A two-helix minibinder against ATG12

A tryptophan, the largest of the amino acids, sat in a loop just short of the end of the target chain and marked one edge of the binding site. The target was the ubiquitin-like protein ATG12, part of the autophagy machinery of eukaryotes.

The target sequence was: MAAALLAPPASRKVVILFRSTGDAPILKQSKFKIAAGERFSKVIEFLRRQLHRDTLFLYVNSAFSPSPDDLIADLADAFAVDGKLIVNYACTHAWG

The starting binder, 64 residues long, was: QSVREKMIERIKINLEEYAEIIRKLTRKAEEPGLSAKERAMINSDFRVMYEMQKLAIENLRELQ

Structure prediction before any mutation:
């Protein structure tokens, strides 16, 4: 066992690949590199800044909607392939 | 708490949120004076929300 195998998730980088679904706008920047020690809220904040929509729904794989508090390391371990975590997003309109 | 149990709990929370959004959309759809564009946007939002519900329910079944 080596300390590097037990290194904190924060030392690792994960690439987020955003994929639109339904009528959601296409992003100018579909890739987002993030430290594995960050929380999913950072991914949400990044996407919100680009889309200017009030309501976003983000999900990984086909169906899992992560909490803002989920660690990127945990999501990557469960769902990423080759260090890439695909995040699908859908939007609704602002009503008021 | 297992990863499966955490996922199940999160999906249940998401379903509650989706239901509230659907209730708000229903109230919006009953307002008088909606334009054709506004009606189309409401219908689009209903489709998104029902699809999110469907995905969440299917994910719950897979996690049983």
């Amino acid at each position: 066992m080596a300390a590097a195998l037990l290194a904190p998730p924060a030392s690792r980088k994960v690439v987020i690949l955003f994929r639109s679904t339904g009528d959601a706008p296409i992003l100018k920047q579909s890739k987002f590199k993030i430290a594995a020690g960050e929380r999913f809220s950072k991914v949400i904040e990044f996407l919100r800044r680009q889309l200017h929509r009030d309501t976003l729904f983000l999900y990984v794989n086909s169906a899992f909607s992560p909490s803002p508090d989920d660690l990127i390391a945990d999501l990557a371990d469960a769902f990423a392939v080759d260090g890439k975590l695909i995040v699908n997003y859908a939007c609704t309109h602002a009503w008021g | 708490q297992s990863v499966r149990e955490k996922m199940i709990e999160r999906i249940k929370i998401n379903l509650e949120e989706y239901a509230e959004i659907i209730r708000k959309l229903t109230r919006k759809a009953e307002e008088p004076g909606l334009s054709a564009k506004e009606r189309a946007m409401i219908n689009s939002d209903f489709r998104v929300m029902y699809e999110m519900q469907k995905l969440a329910i299917e994910n719950l079944r897979e996690l049983q």

Every structure and change in binding here came from a computer prediction, and none was measured.

The binder began with two helices laid across the site. At one end, its K28, E38, M41 and I42 gathered around the target's tryptophan, W95, while its D45 hydrogen-bonded to the target's H93 and W95. In the middle, mostly hydrophobic side chains covered the target's F57 and Y59. At the other end, binder M7 met the target's F64, and binder R10 paired with the target's D70. Each round made replacements in the best binder so far, the incumbent.

Round one tried Y18->E, which in terms of predicted binding was neither a gain nor a loss. The tyrosine, on the first helix, had rested against the target's F57. Glutamate only grazed that ring, and binder V48 lost contact with the target's T92. The tyrosine's packing seemed dispensable in this pose, but the starting design stayed on.

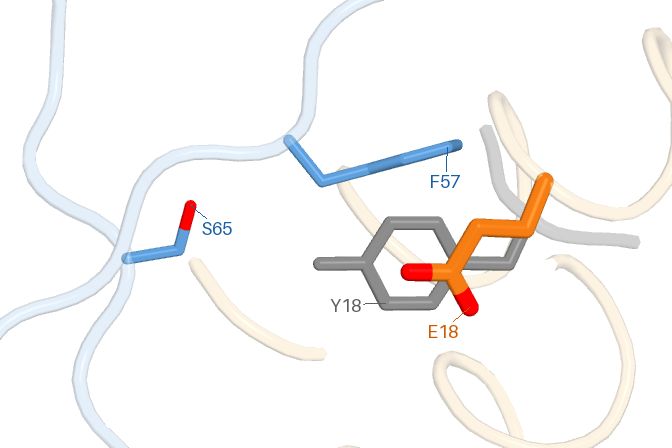
Y18->E beside the target's F57 and S65, with the old side chain gray, the new one orange and target residues blue. Each close-up shows one of several predicted models, with close polar atoms joined by dashes; only those that persist from model to model count as bonds in the text.

Round two combined E38->D and D45->E on the second helix, and the variant was predicted to bind worse than the incumbent. E38 had leaned on the target's W95, and D45 had hydrogen-bonded to that tryptophan and to both the backbone and side chain of the target's H93. No reliable pose emerged. Both replacements kept their charge, which suggested that side-chain length mattered at one or both positions.

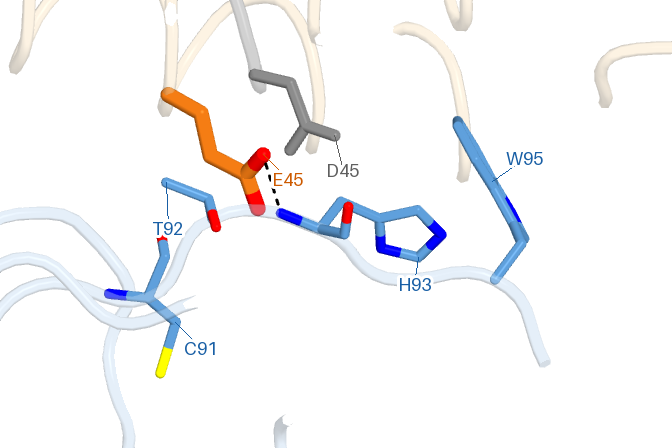
D45->E among the target's C91, T92, H93 and W95.

Round three brought R10->K, L25->E, M41->E and I42->A, which together undermined the modelled interaction. R10 had held the target's S67 and D70, while the other three had lain on or near the target's W95. The variant could not be placed with confidence. Stripping hydrophobic surface from around the tryptophan was a plausible cost, though inseparable from the loss of the arginine.

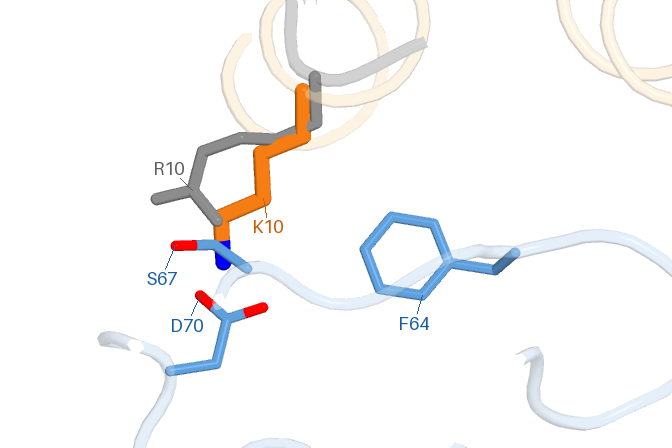
R10->K near the target's F64, S67 and D70, with the variant laid onto the earlier pose.

Round four made N14->T, M41->H, D45->Q and N59->W, a step backward in predicted binding. N14 had brushed the target's S65, N59 had sat against the target's A63, and M41 and D45 had engaged the tryptophan loop. The new contacts were uncertain. A longer, uncharged glutamine might have spoiled the aspartate's hydrogen bonds, but any of the four could have contributed.

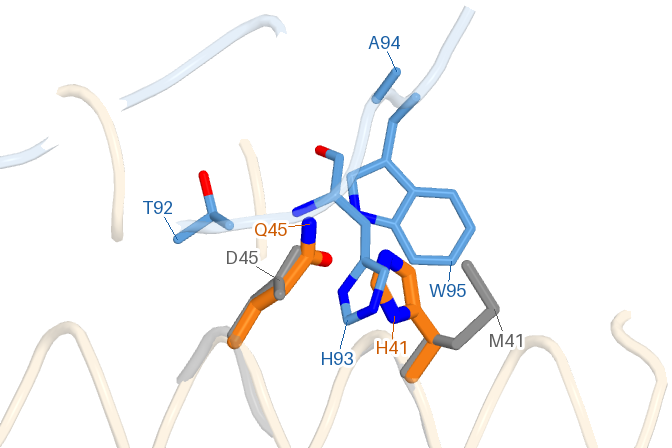
D45->Q and M41->H by the target's T92, H93, A94 and W95, overlaid on the earlier pose.

Round five tried L55->G on the second helix, and this variant was expected to bind better than the incumbent. Leucine had pressed on the target's Y59, whereas glycine only skimmed the target's S62 and A63, and the binder shifted. Its R10 gained contact with the target's F64, and its N14 settled against the target's S65, hydrogen-bonding to the backbone. Meanwhile binder K28, M41 and I42 let go of the target's W95. Since glycine has no side chain to offer, the gain presumably came from the new pose. L55->G was carried forward.

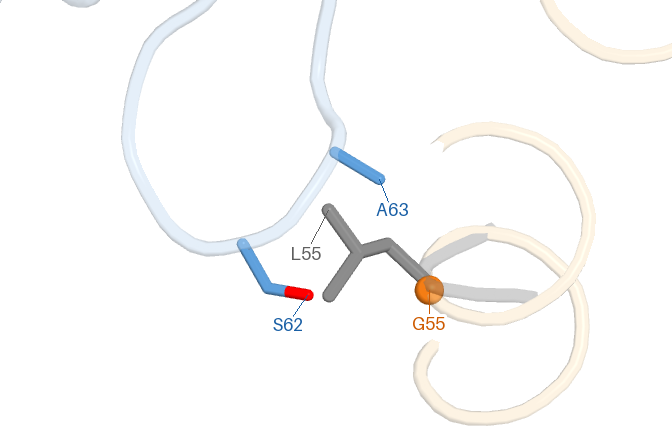
L55->G near the target's S62 and A63, with the earlier binder laid onto the variant's pose.

Round six introduced Y18->L, I21->F, K24->A and M41->K, and the computed interaction was severely undermined. In the shifted pose, Y18 had lain against the target's F57 and S65 and hydrogen-bonded to the backbone of its A63. I21 and, faintly, K24 had touched the target's W95, and M41 its H93. No trustworthy pose resulted. Leucine could not have supplied the tyrosine's hydroxyl, one possible cause among several.

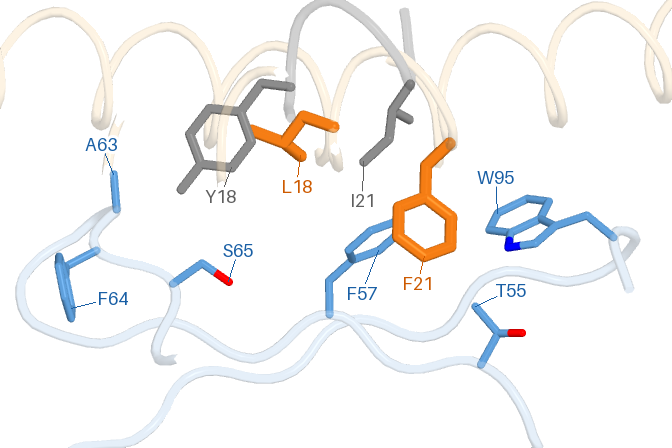
Y18->L and I21->F with the target's F57, A63, S65 and W95.

Round seven paired M49->R with N59->V, a setback in terms of predicted binding. M49 had bridged the target's F57 and W95, while N59 had only grazed the target's S62 and A63. The variant's placement was unresolved. Burying a charge between those rings might have been costly, although the valine could not be excluded as a cause.

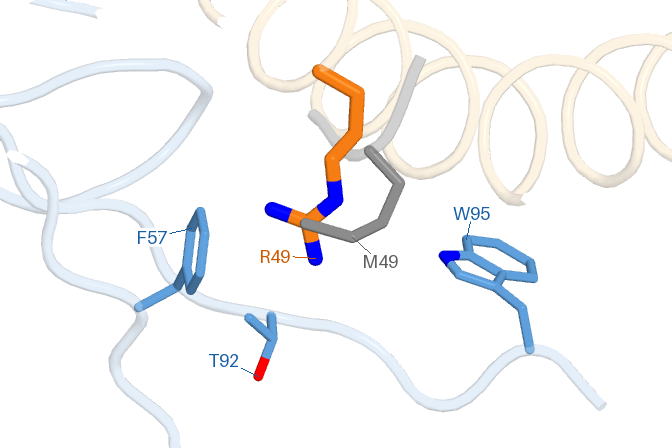
M49->R beside the target's F57, T92 and W95.

Round eight tested R10->Q, which was predicted to bind less well than the incumbent. Glutamine kept the contact with the target's F64 and added a hydrogen bond to the backbone of its S65, while binder K28 found the backbone of the target's A94. But the salt bridge to the target's D70 was gone, and the new hydrogen bonds apparently did not make up for it.

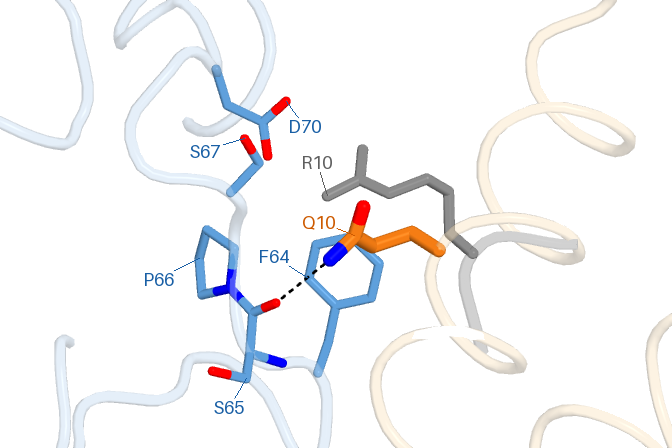
R10->Q among the target's F64, S65, S67 and D70.

Round nine made I21->V, M41->I, I42->L and M49->Q, which greatly weakened the modelled interaction. I21 and M49 had both met the target's W95, with M49 also on its F57. M41 had rested on the target's H93, and I42 had brushed its A94. With no dependable pose, the cause stayed open, but a shorter side chain at 21 and a polar one at 49 might have left the aromatic rings poorly covered.

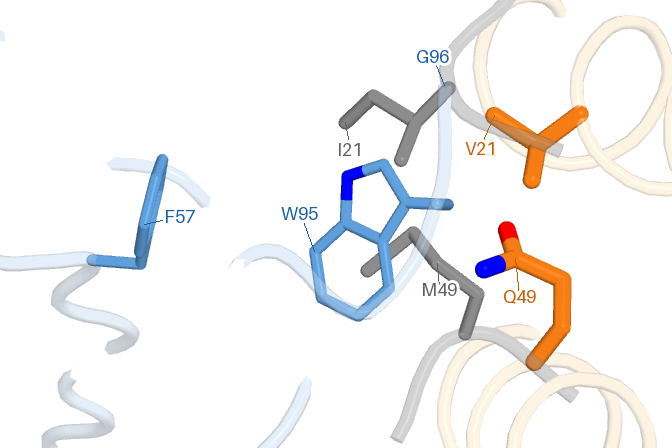
M49->Q and I21->V by the target's F57, W95 and G96.

Round ten tried N59->A, a large step backward in predicted binding. This asparagine, late in the second helix, had made only glancing contact with the target's S62 and A63, yet without it the binder found no convincing pose. The contacts did not explain so large an effect.

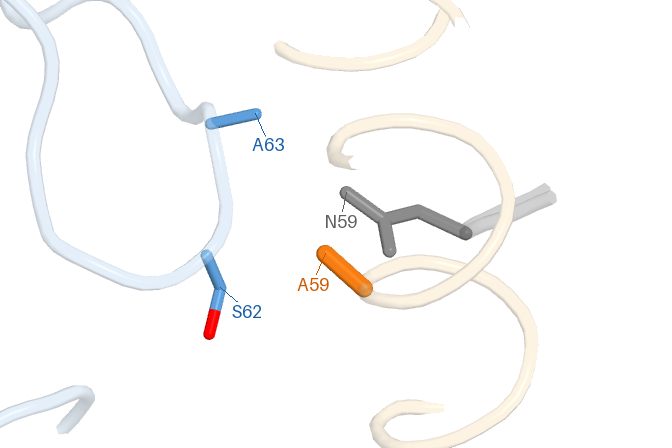
N59->A next to the target's S62 and A63.

Round eleven made L25->V, which was expected to bind about as well as the incumbent. Leucine had reached from the first helix to the target's A94 and W95. The shorter valine scarcely met the tryptophan, while binder R10 gained a hydrogen bond to the backbone of the target's P66. The changes might have offset each other, and leucine stayed.

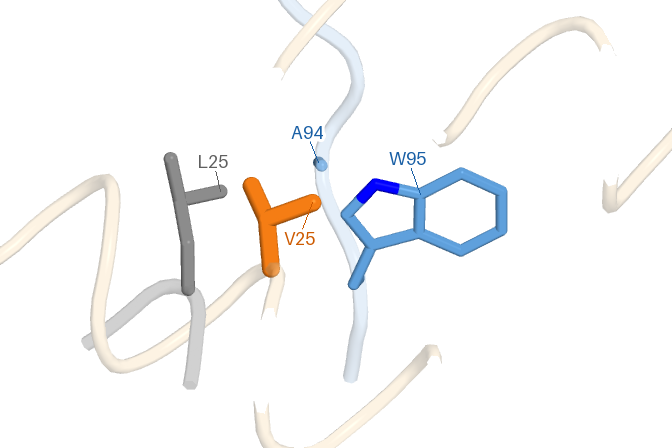
L25->V beside the target's A94 and W95.

Round twelve joined Y18->H to V48->T, and the predicted interaction suffered badly. Y18 had spanned the target's F57, S65 and A63 backbone, and V48 had sat on the target's A90. The variant could not be reliably positioned. Histidine might have been too short for the hydrogen bond that tyrosine made in this pose, though neither replacement was tested alone on this incumbent.

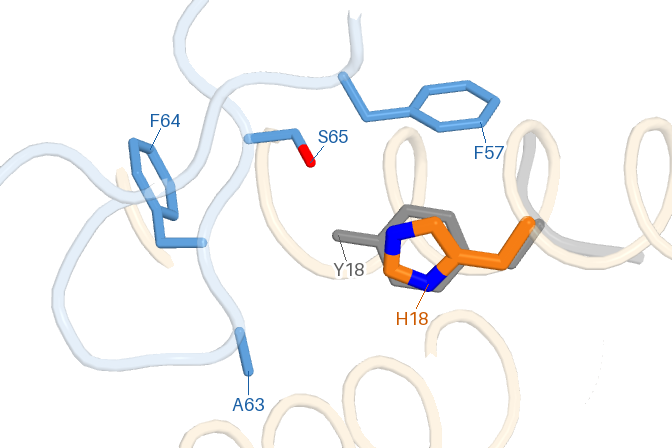
Y18->H with the target's F57, A63, F64 and S65.

Round thirteen combined V3->M, K6->R, R10->Q and M52->L, an improvement over the incumbent in predicted binding. V3 and K6 had had no stable partners. Now M3 brushed the target's D74, L75 and A78, and R6 formed a salt bridge with that D74. Q10 gave up the target's D70 but lay against its F64 and S67, and L52 kept the target's F57 and Y59 while leaving its A63.

Elsewhere, binder I21 returned to the target's F57, and binder K28 and M41 to the tryptophan, while binder Y18 lost its hydrogen bond. Since R10->Q alone had hurt, its companions evidently compensated, perhaps through the new salt bridge. All four were carried forward.

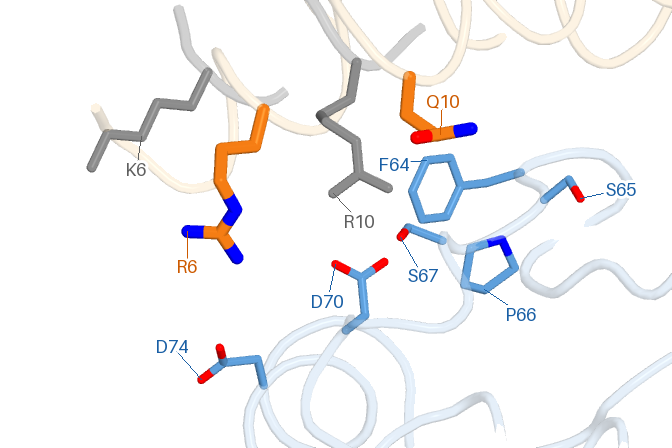
R10->Q and K6->R near the target's F64, S67, D70 and D74.

Round fourteen tried V48->T alone, and it was predicted to bind much like the incumbent. Valine and threonine have similar branched shapes, and both rested on the target's T92, so the added hydroxyl seemed to be tolerated there. Valine was retained.

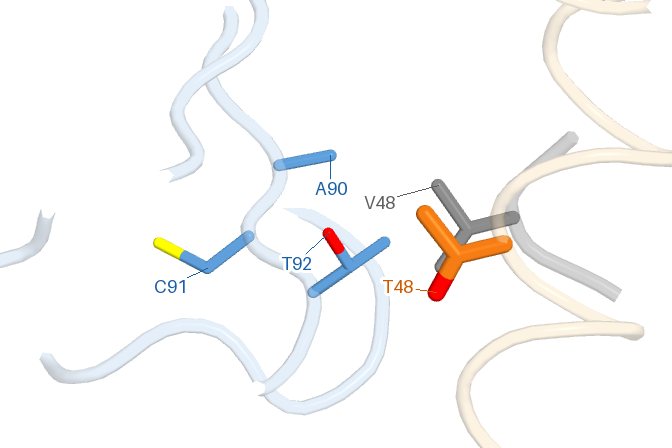
V48->T beside the target's A90, C91 and T92.

Round fifteen returned to N59->A, which left the modelled interaction undisturbed. Asparagine had skimmed the target's S62, A63 and F64, and alanine skimmed only A63. The replacement was not kept, but the contrast with round ten showed how much its effect depended on the rest of the binder.

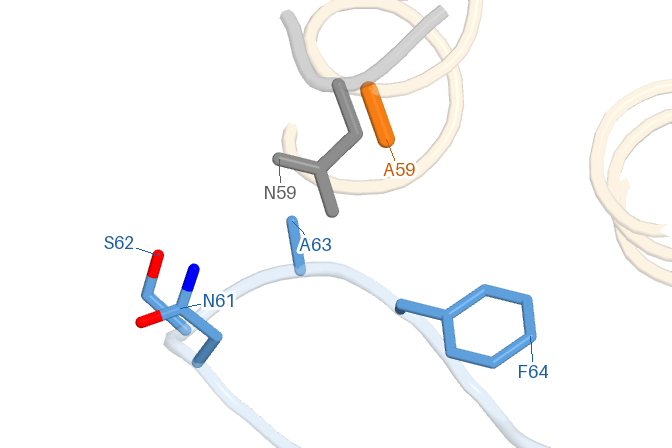
N59->A along the target's N61, S62, A63 and F64.

Round sixteen coupled G55->L with N59->A, a large advance in terms of predicted binding. Where glycine had hardly reached the target's A63, leucine again pressed on the target's Y59, and A59 stayed at the fringe. Binder M3 gained the target's F79, and binder N14 traded its hydrogen bond to the backbone of the target's S65 for one to the side chain. Binder Q10 and I11 lost the target's S67 and F64, respectively.

Because N59->A alone had been neutral on this incumbent, the leucine appeared to make the difference, at least alongside alanine. Yet removing it had helped in round five, so its value probably depended on its surroundings, perhaps including the binder's new L52. Both replacements were kept.

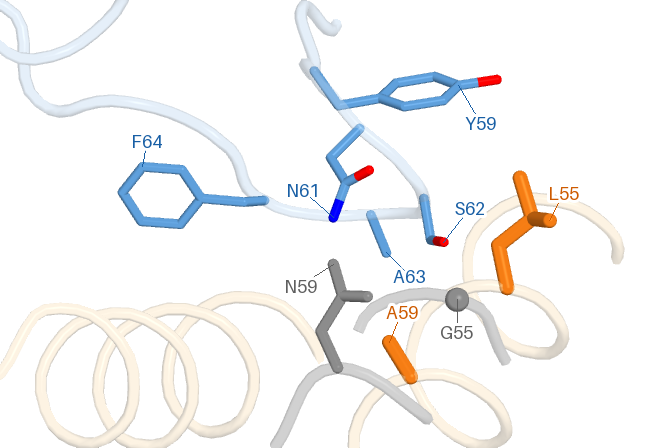
N59->A and G55->L by the target's Y59, S62, A63 and F64.

Round seventeen made D45->Q and A56->W, and the variant was expected to bind far worse than the incumbent. D45 had still held its hydrogen bonds to the target's H93 and W95, and A56 had just reached the target's A63. No credible pose was found. Glutamine might have disrupted those bonds, or the bulky new tryptophan might have crowded the target's loop.

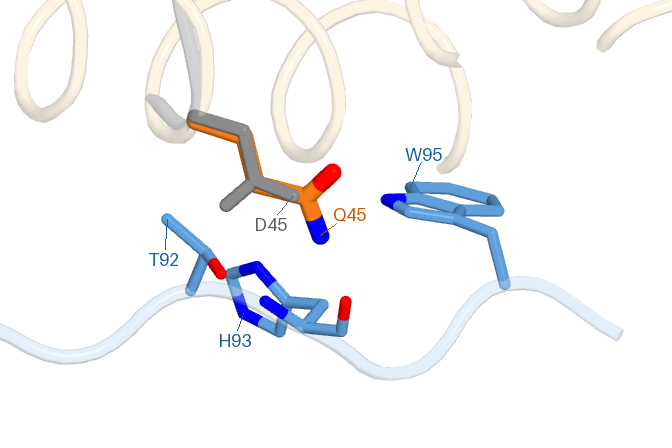
D45->Q with the target's T92, H93 and W95, the variant superimposed on the earlier pose.

Round eighteen tried R6->K, which weakened the computed interaction. In the incumbent, the arginine's salt bridge had moved to the target's D70. Lysine carried the same charge but made no such bridge, merely grazing the target's F64, and binder N14 lost its hydrogen bond to the target's S65. Arginine's longer reach probably mattered, and it stayed.

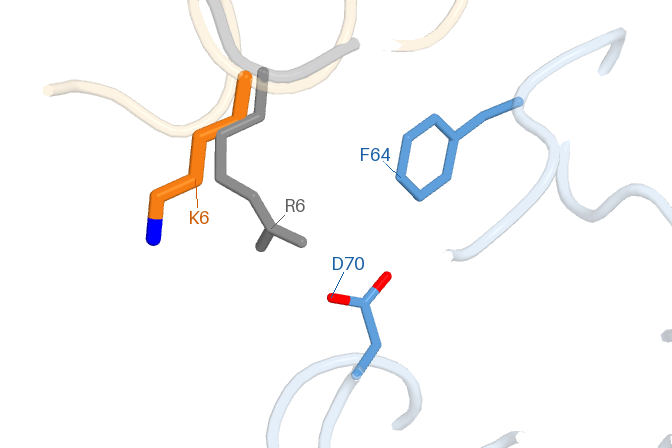
R6->K near the target's F64 and D70.

The best design overall came from round sixteen and was predicted to bind far better than the start. It differed by V3->M, K6->R, R10->Q, M52->L and N59->A, with leucine back at position 55.

Its sequence was: QSMRERMIEQIKINLEEYAEIIRKLTRKAEEPGLSAKERAMINSDFRVMYELQKLAIEALRELQ

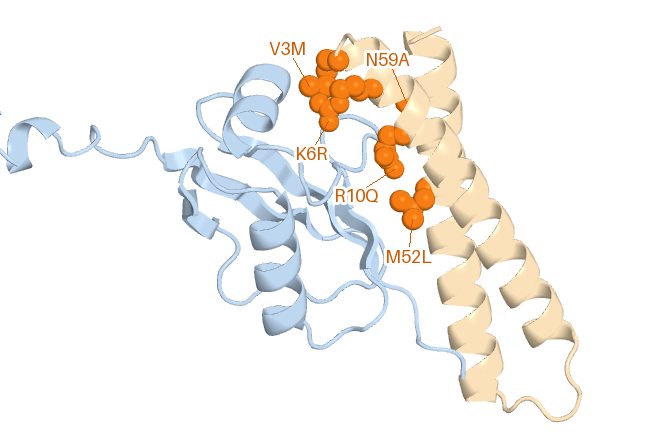
The whole final complex, with the target pale blue, the binder pale orange and side chains that differ from the start as orange spheres.

So what did this target want? The predictions favored hydrophobic cover for its aromatic rings. Binder M3, M7 and Q10 covered the patch formed by the target's F79 and F64, and binder Y18, I21, M49, L52 and L55 covered the target's F57 and Y59. Binder M41 and I42, with K28 and E38, surrounded the target's W95. Among polar contacts, the predictions favored a short acidic side chain at binder position 45 for the tryptophan loop, and an arginine at 6 or 10 within reach of the target's D70 or D74. Binder N14 and S44 added hydrogen bonds to the target's S65 and D23.

The predictions disfavored giving up that salt bridge, even by a swap to lysine. Variants that lengthened D45, or put charged or polar residues at 41 or 49, also fared worse, though always with other replacements present. Binder positions 18, 25 and 48 each tolerated a change in one setting, while the preferences at 55 and 59 moved with the rest of the design and would need rechecking in any new pose.